Variants of a minibinder against a DUF1840 domain-containing protein

The target was a DUF1840 domain-containing protein from Pseudomonadota.

Target sequence: MLVTFKSDAYADIMMFGDAAHRLLKMMGHSGTVPSAILADDVPAALDRLKRAIEEGKSGSQEPRTESGDTEPDDQIISLTYRAIPLIELLTAAAKKHCDVMWDKV

Starting binder sequence: SFQDDLRIFKRVFKLVKAILGKDDPQVQDFQQFLDIYEKKINLFENAIKNGDSKKRPATLDQFLRFMGIEFYFYLKMLLRRALNQ

Folding the sequences together gives this model.
């Protein structure tokens, strides 16, 4: 599934549904598509997203030596880069006090 | 250039599609995204060629650069999945 994020504050961005669902959850949203966040709620969603990304990095700093866990580190690094466009959109929406919405392509 | 990036993505994706199959849901999602990316590149190039002041090439340029980030990481994931078959 492909997801488009839209706001009057920024250009549209598009991402795959796997990243979109994860990032929406990190923002404190249910991950429902389509949906929206009102302008008043955008700053808190942005802060939650930034904090969740930072916590993922900190939790992954110590490698698991004996855990058979196949690296969450690659997922976290990938998600950090893939989040950049959404963070820019949310930052602009917070600054300009605009709603943010998303839908399937 | 975006056309060079598109050629690379298509070459890697051909291998991925051969291994995972064209009916794989993630292969189908990537194909859809690739088709959109190619259309947007053509729009971008036509806007520059025609000098169309109504379109803002910088906005479309940014859209294409962000799509490139998604392509890289999603295709990397698909390739890893294919090689683990």
């Amino acid at each position: 599934m492909l997801v488009t994020f839209k706001s009057d504050a920024y250009a549209d961005i598009m991402m795959f549904g796997d990243a979109a669902h994860r990032l929406l959850k990190m923002m404190g949203h249910s991950g429902t598509v389509p949906s929206a966040i009102l302008a008043d709620d955008v700053p808190a969603a942005l802060d939650r997203l930034k904090r969740a990304i930072e916590e993922g990095k900190s939790g992954s700093q110590e490698p698991r030596t004996e855990s058979g866990d196949t690296e969450p580190d690659d997922q976290i690094i990938s998600l950090t880069y893939r989040a950049i466009p959404l963070i820019e959109l949310l930052t602009a929406a917070a600054k300009k006090h605009c709603d943010v919405m998303w839908d399937k392509v | 250039s975006f056309q060079d990036d598109l050629r690379i993505f298509k070459r890697v994706f051909k291998l991925v599609k051969a291994i995972l199959g064209k009916d794989d849901p993630q292969v189908q999602d990537f194909q859809q995204f690739l088709d959109i990316y190619e259309k947007k590149i053509n729009l971008f190039e036509n806007a520059i060629k025609n000098g169309d002041s109504k379109k803002r090439p910088a906005t479309l340029d940014q859209f294409l650069r962000f799509m490139g980030i998604e392509f890289y990481f999603y295709l990397k994931m698909l390739l890893r999945r294919a090689l683990n078959q």

All structures and binding outcomes here were computed, and none was measured in an experiment.

The first mutant carried E70Q, in helix 3 of the binder. E70 lay against the target's M15, F16 and R82, with a hydrogen bond to the F16 backbone and a salt bridge to R82. The swap gave a large predicted loss, and the starting design remained the running best. The mutant could not be placed reliably on the target. Glutamine is about the size of glutamate but neutral, so the missing charge was a likely cause.

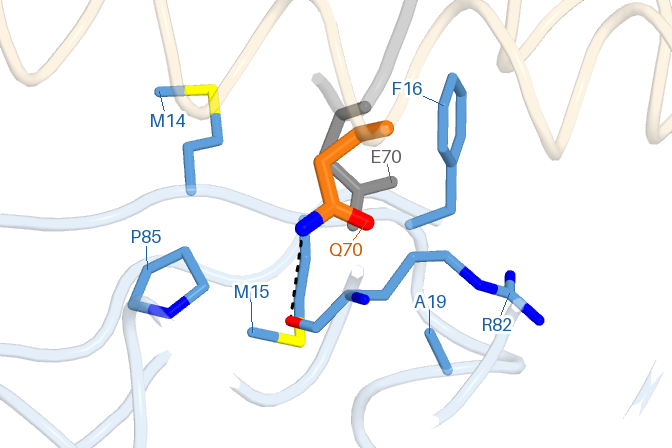
E70Q near target M15, F16 and R82, with the old side chain in gray, the new one in orange and target residues in blue. Here and below, any dashes link polar atoms that lie close in one sampled model; a bond that most other predictions lack is treated as absent in the text.

F73W changed a helix 3 residue that rested on the target's S78, Y81 and R82. Predicted binding was about the same, and the swap was not kept. Tryptophan held those contacts and also reached target I77, which suggested room for a larger ring but little reward for it.

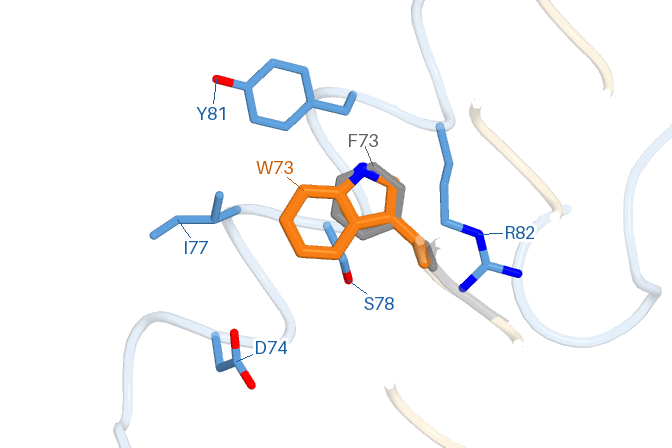
F73W beside target I77, S78, Y81 and R82.

E70H replaced the binder glutamate that linked the target's F16 backbone and R82. It was predicted to destabilize the complex severely. No dependable bound structure emerged, but histidine is mostly uncharged at neutral pH and probably made a poor partner for the arginine.

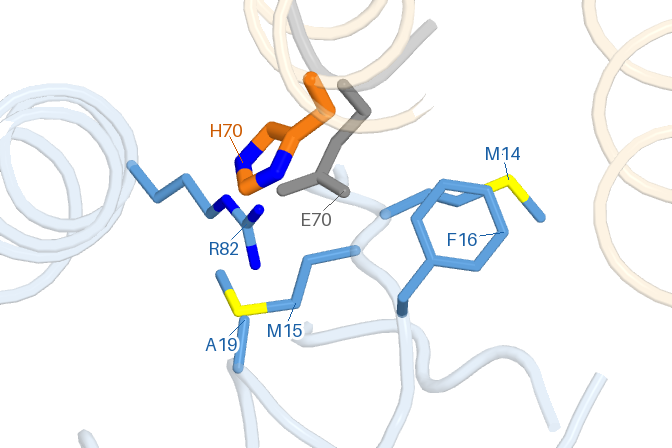
E70H with target M15, F16 and R82.

In helix 2, Q32E put a negative charge on a binder residue that touched the target's L2. The predicted effect was neutral, and Q32 stayed. Glutamate touched L2 as well and formed no salt bridge, so the charge seemed to have nothing to add.

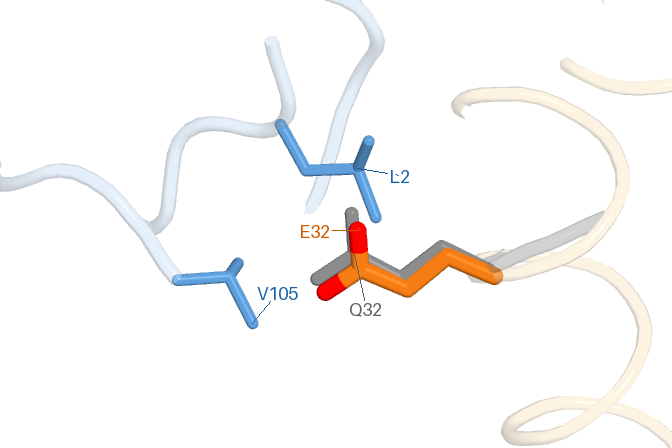
Q32E near target L2 and V105.

E70D shortened the binder side chain that packed against target M15, F16 and R82. The result was a predicted loss. Aspartate kept the backbone hydrogen bond and the salt bridge but no longer packed against R82, and binder D29 lost contact with target F16. In this sequence, the shorter acid apparently preserved the polar links at some cost in fit.

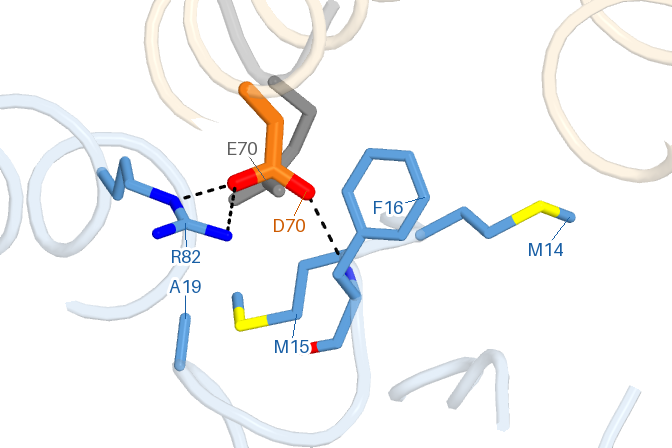
E70D alongside target M15, F16 and R82.

The next mutant, Y74R, altered a helix 3 tyrosine that lay against the target's F16 and D18. The predicted effect was strongly negative, and the model found no convincing way to seat the binder. Arginine might have been expected to pair with D18, but the ring's packing against F16 probably mattered more.

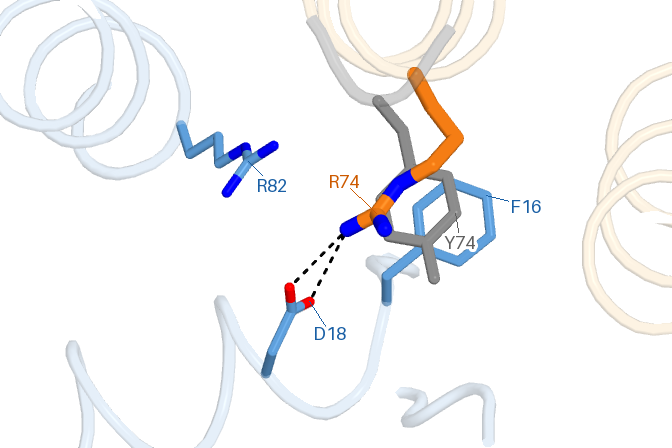
Y74R with target F16, D18 and R82.

F66L removed a helix 3 ring that contacted the target's Y10, I13 and P85. Predicted binding hardly changed, and the swap was not carried forward. Leucine touched target P85 and E88, while binder M67 picked up target M14 and P85. Binder F63 and I69 lost target D12 and R82, respectively, and binder E70 came near the like charge of target D18. These shifts may have roughly cancelled.

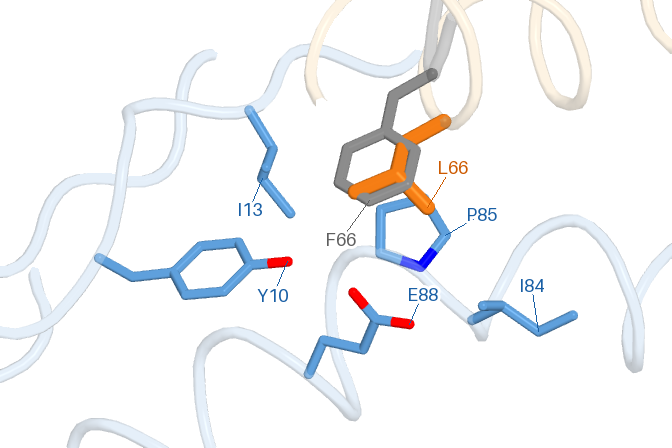
F66L among target Y10, I13, P85 and E88.

F66V put a small, branched side chain in place of the same ring on target Y10, I13 and P85. It was predicted to weaken binding. Valine retained I13 and P85, and binder T59 and M67 gained target A11 and M14, respectively. However, binder I69 came away from target R82, and binder Y74 from target D18. Since leucine was tolerated, the likelier problem was valine's shorter reach or its lower preference for helices.

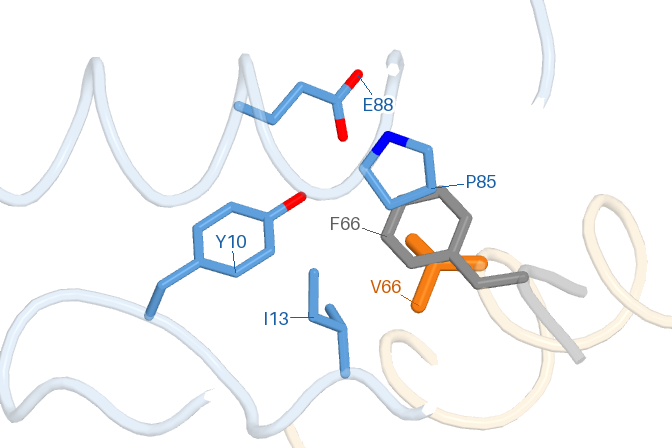
F66V among target Y10, I13, P85 and E88.

D29P changed a helix 2 aspartate that touched the target's M1 and F16 and hydrogen-bonded to the M1 backbone. This mutant showed a predicted loss. Proline kept the packing but could not supply the hydrogen bond, a plausible cause along with its tendency to distort helices. Elsewhere, binder I69 left target R82 and binder E70 approached target D18.

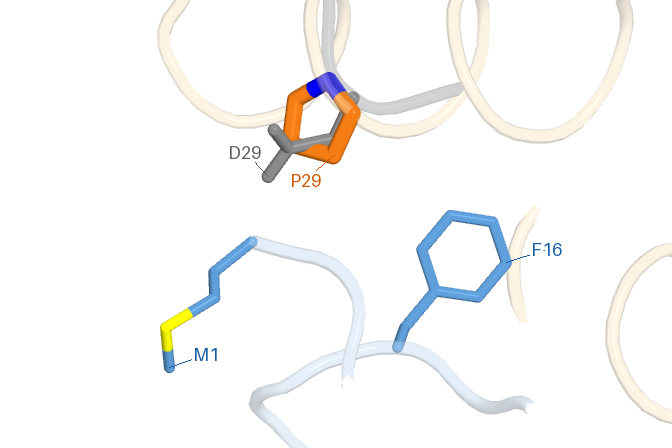
D29P next to target M1 and F16.

F73L placed an aliphatic side chain where the binder's ring met target S78, Y81 and R82. The swap was predicted to weaken binding greatly, and the starting design was still the running best. The bound arrangement was too uncertain to read. Given that tryptophan was tolerated, this stretch of target helix probably needed a broad, flat ring against it.

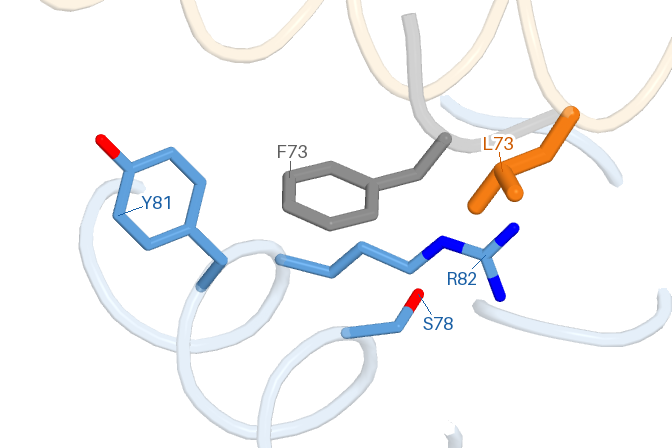
F73L beside target S78, Y81 and R82.

F71M altered a helix 3 residue that had no consistent contact with the target. It brought a large predicted gain, and this mutant became the running best. Methionine only grazed target F16. Binder F63 gained target A11, binder I69 lost target R82, and binder E70 sat close to target D18. These small changes did not explain the size of the gain. One possibility was that a flexible side chain let the binder's helices settle together better than the rigid ring had.

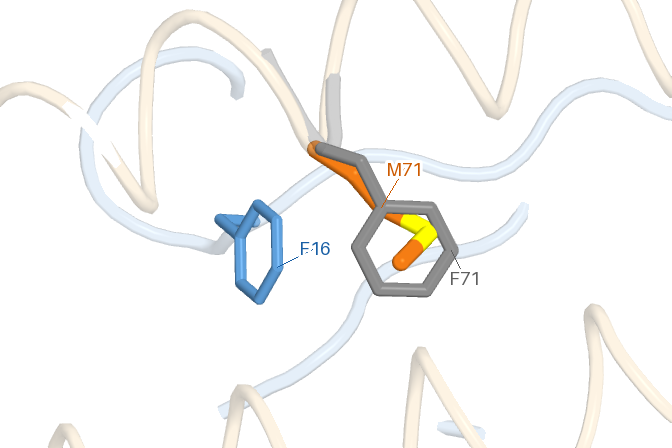
F71M with target F16.

With F71M in place, E70F put a ring where the binder's glutamate touched target M15, bonded to the F16 backbone and paired with R82, close to D18. The predicted effect was negative. Phenylalanine spread over target I13, M15, F16, R82 and P85, and binder F66 gained I13, but binder D29 lost target F16 and binder Y74 lost target D18. The wider packing apparently could not make up for the missing hydrogen bond and salt bridge.

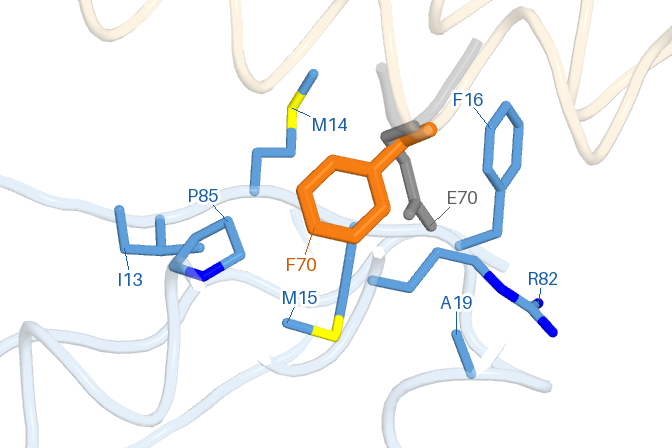
E70F among target I13, M15, F16, R82 and P85.

E70D was then tried on the F71M design, again shortening the side chain that met target M15, F16 and R82. Predicted binding was essentially unchanged, and E70 was retained. As before, aspartate kept both polar links and gave up packing on R82, while binder D29 lost target F16. The contacts did not show why the swap now cost less; perhaps the M71 design could better absorb a small misfit.

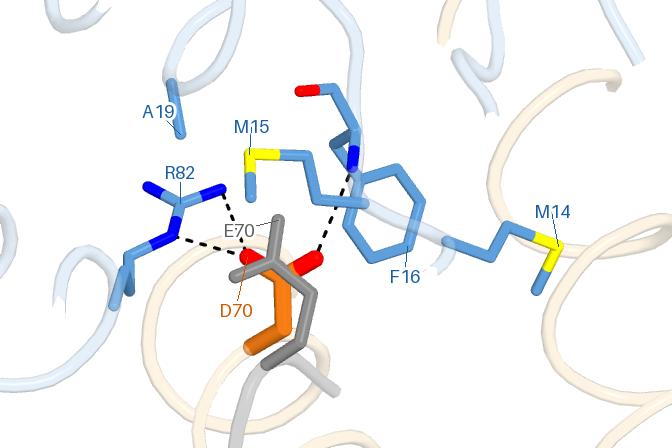
E70D near target M14, M15, F16 and R82.

F73Y added a hydroxyl to the binder ring lying on target S78, Y81 and R82. There was neither a clear predicted gain nor a loss, so F73 stayed. Tyrosine made the same contacts, in keeping with a site that favored an aromatic ring without much preference among those tried.

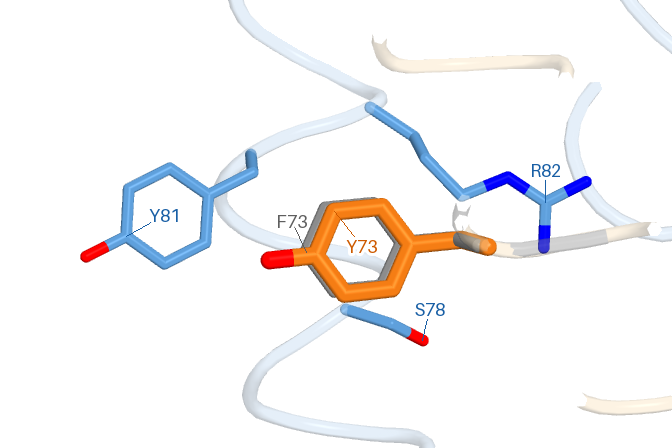
F73Y beside target S78, Y81 and R82.

Toward the end of helix 3, R80K changed an arginine that touched the target's D74 and formed a salt bridge with it. The predicted effect was neutral, and the swap was dropped. Lysine paired with both E71 and D74 of the target, which suggested that either positive side chain suited this acidic patch.

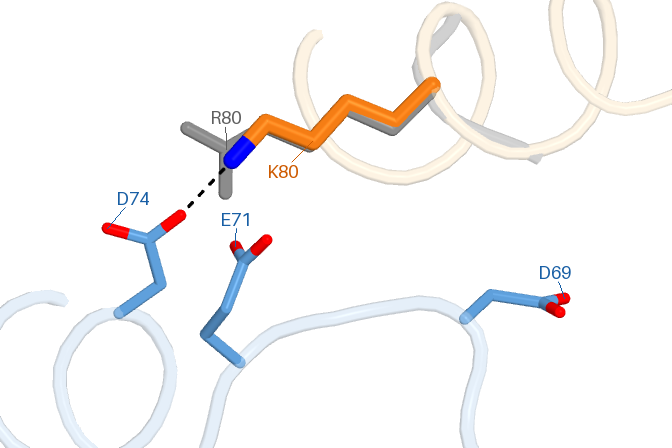
R80K with target D69, E71 and D74.

E70Q, now made on the F71M design, removed the charge from the binder residue that engaged target M15, F16 and R82 and lay near D18. It was predicted to destabilize the complex. Glutamine kept the packing and hydrogen-bonded to the R82 backbone, and binder I69 regained R82, but the salt bridge and the bond to F16 were gone. Those links seemed to be worth more than any relief of repulsion from D18.

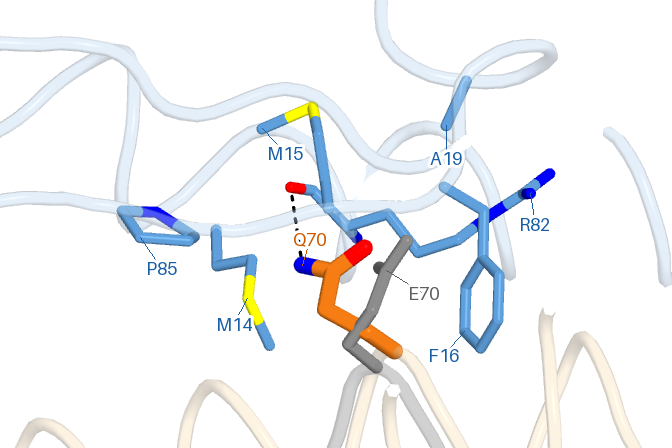
E70Q alongside target M15, F16, R82 and P85.

D29Y put a bulky ring in helix 2, where the aspartate touched the target's M1, L2 and F16 and bonded to the M1 backbone. A large predicted loss followed, with no trustworthy model of the complex. As with proline, loss of the aspartate's hydrogen bond was a likely factor, and tyrosine may also have crowded the target's N-terminus.

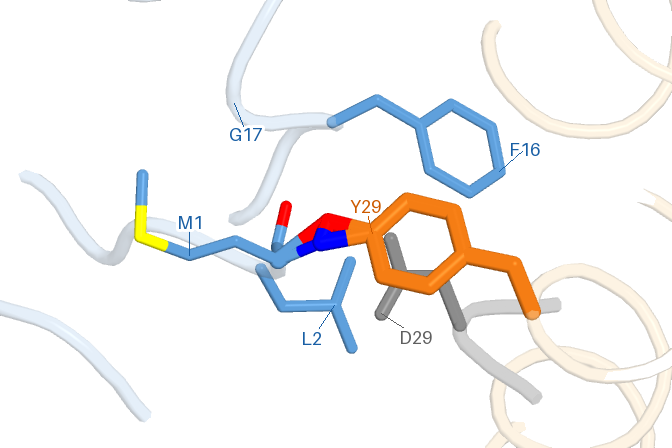
D29Y next to target M1, L2, F16 and G17.

F63Q placed a polar side chain in helix 3, where phenylalanine lay on the target's A11, D12 and I13. The swap was predicted to strengthen binding, and F63Q/F71M became the running best. Glutamine stayed against A11 and formed a hydrogen bond to the D12 backbone, while binder F66 gained target I13. The exposed backbone of this target loop probably suited an amide better than a ring that could only cover it.

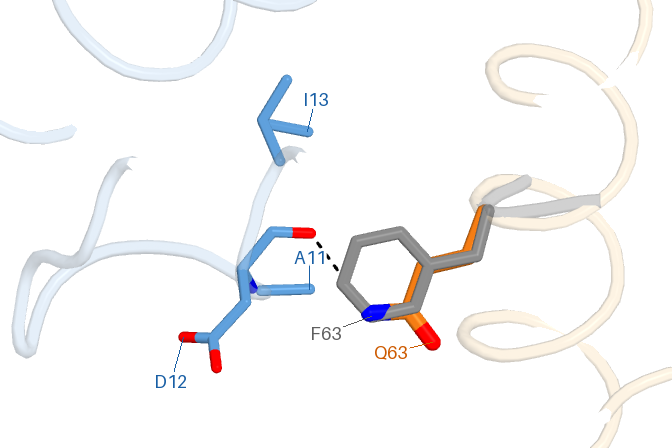
F63Q with target A11, D12 and I13.

On the F63Q/F71M design, R80K again replaced the binder arginine paired with target D74. Predicted binding stayed about level, and R80 was kept. Lysine formed the same salt bridge, so the charge again appeared to matter more than the shape of the group carrying it.

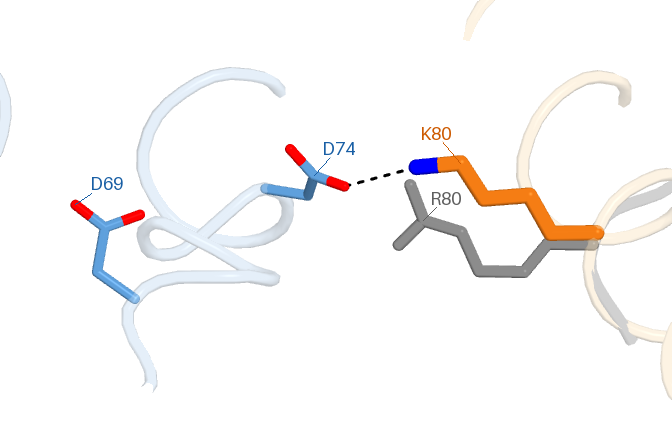
R80K near target D69 and D74.

The best design overall was F63Q/F71M, a large predicted gain over the start, with a confidently modelled interface.

Final binder sequence: SFQDDLRIFKRVFKLVKAILGKDDPQVQDFQQFLDIYEKKINLFENAIKNGDSKKRPATLDQQLRFMGIEMYFYLKMLLRRALNQ

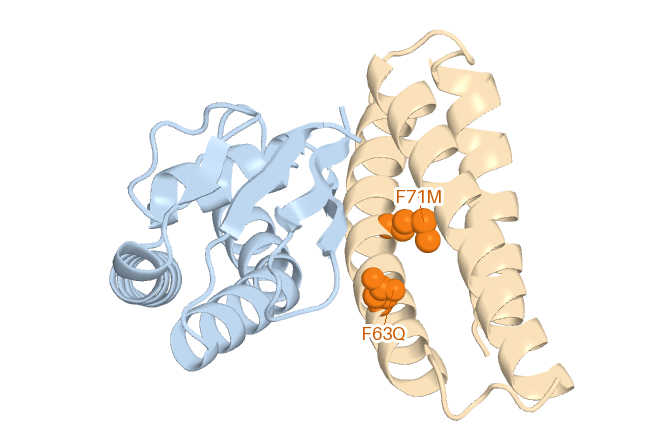
The final complex, with the target in pale blue, the binder in pale orange and the side chains changed by F63Q/F71M as orange spheres.

The predictions favored a binder that covered the target's strand residues L2, M14, M15 and F16 and its helical face from S78 to P85, while hydrogen-bonding to exposed backbone. At the center, binder position 70 did best with an acid that could join the target's F16 backbone to R82. Glutamate was the safer choice, since aspartate matched it only with M71 present. Binder D29 and Q63 supplied further bonds, to the backbone of target M1 and D12. Methionine at binder position 71 gave the largest predicted gain, although it scarcely reached the target.

Around these, the predictions favored an aromatic ring at binder position 73 against target S78, Y81 and R82, tyrosine at 74 against target F16 and D18, phenylalanine or leucine at 66 over target P85, and arginine or lysine at 80 opposite target D74. Binder position 32 accepted glutamine or glutamate. Binder F30, F33 and I36 provided hydrophobic cover for the target's strands but were never varied. The binder swaps to avoid, by these predictions, were glutamine, histidine or phenylalanine at 70, leucine at 73, arginine at 74, valine at 66, and proline or tyrosine at 29.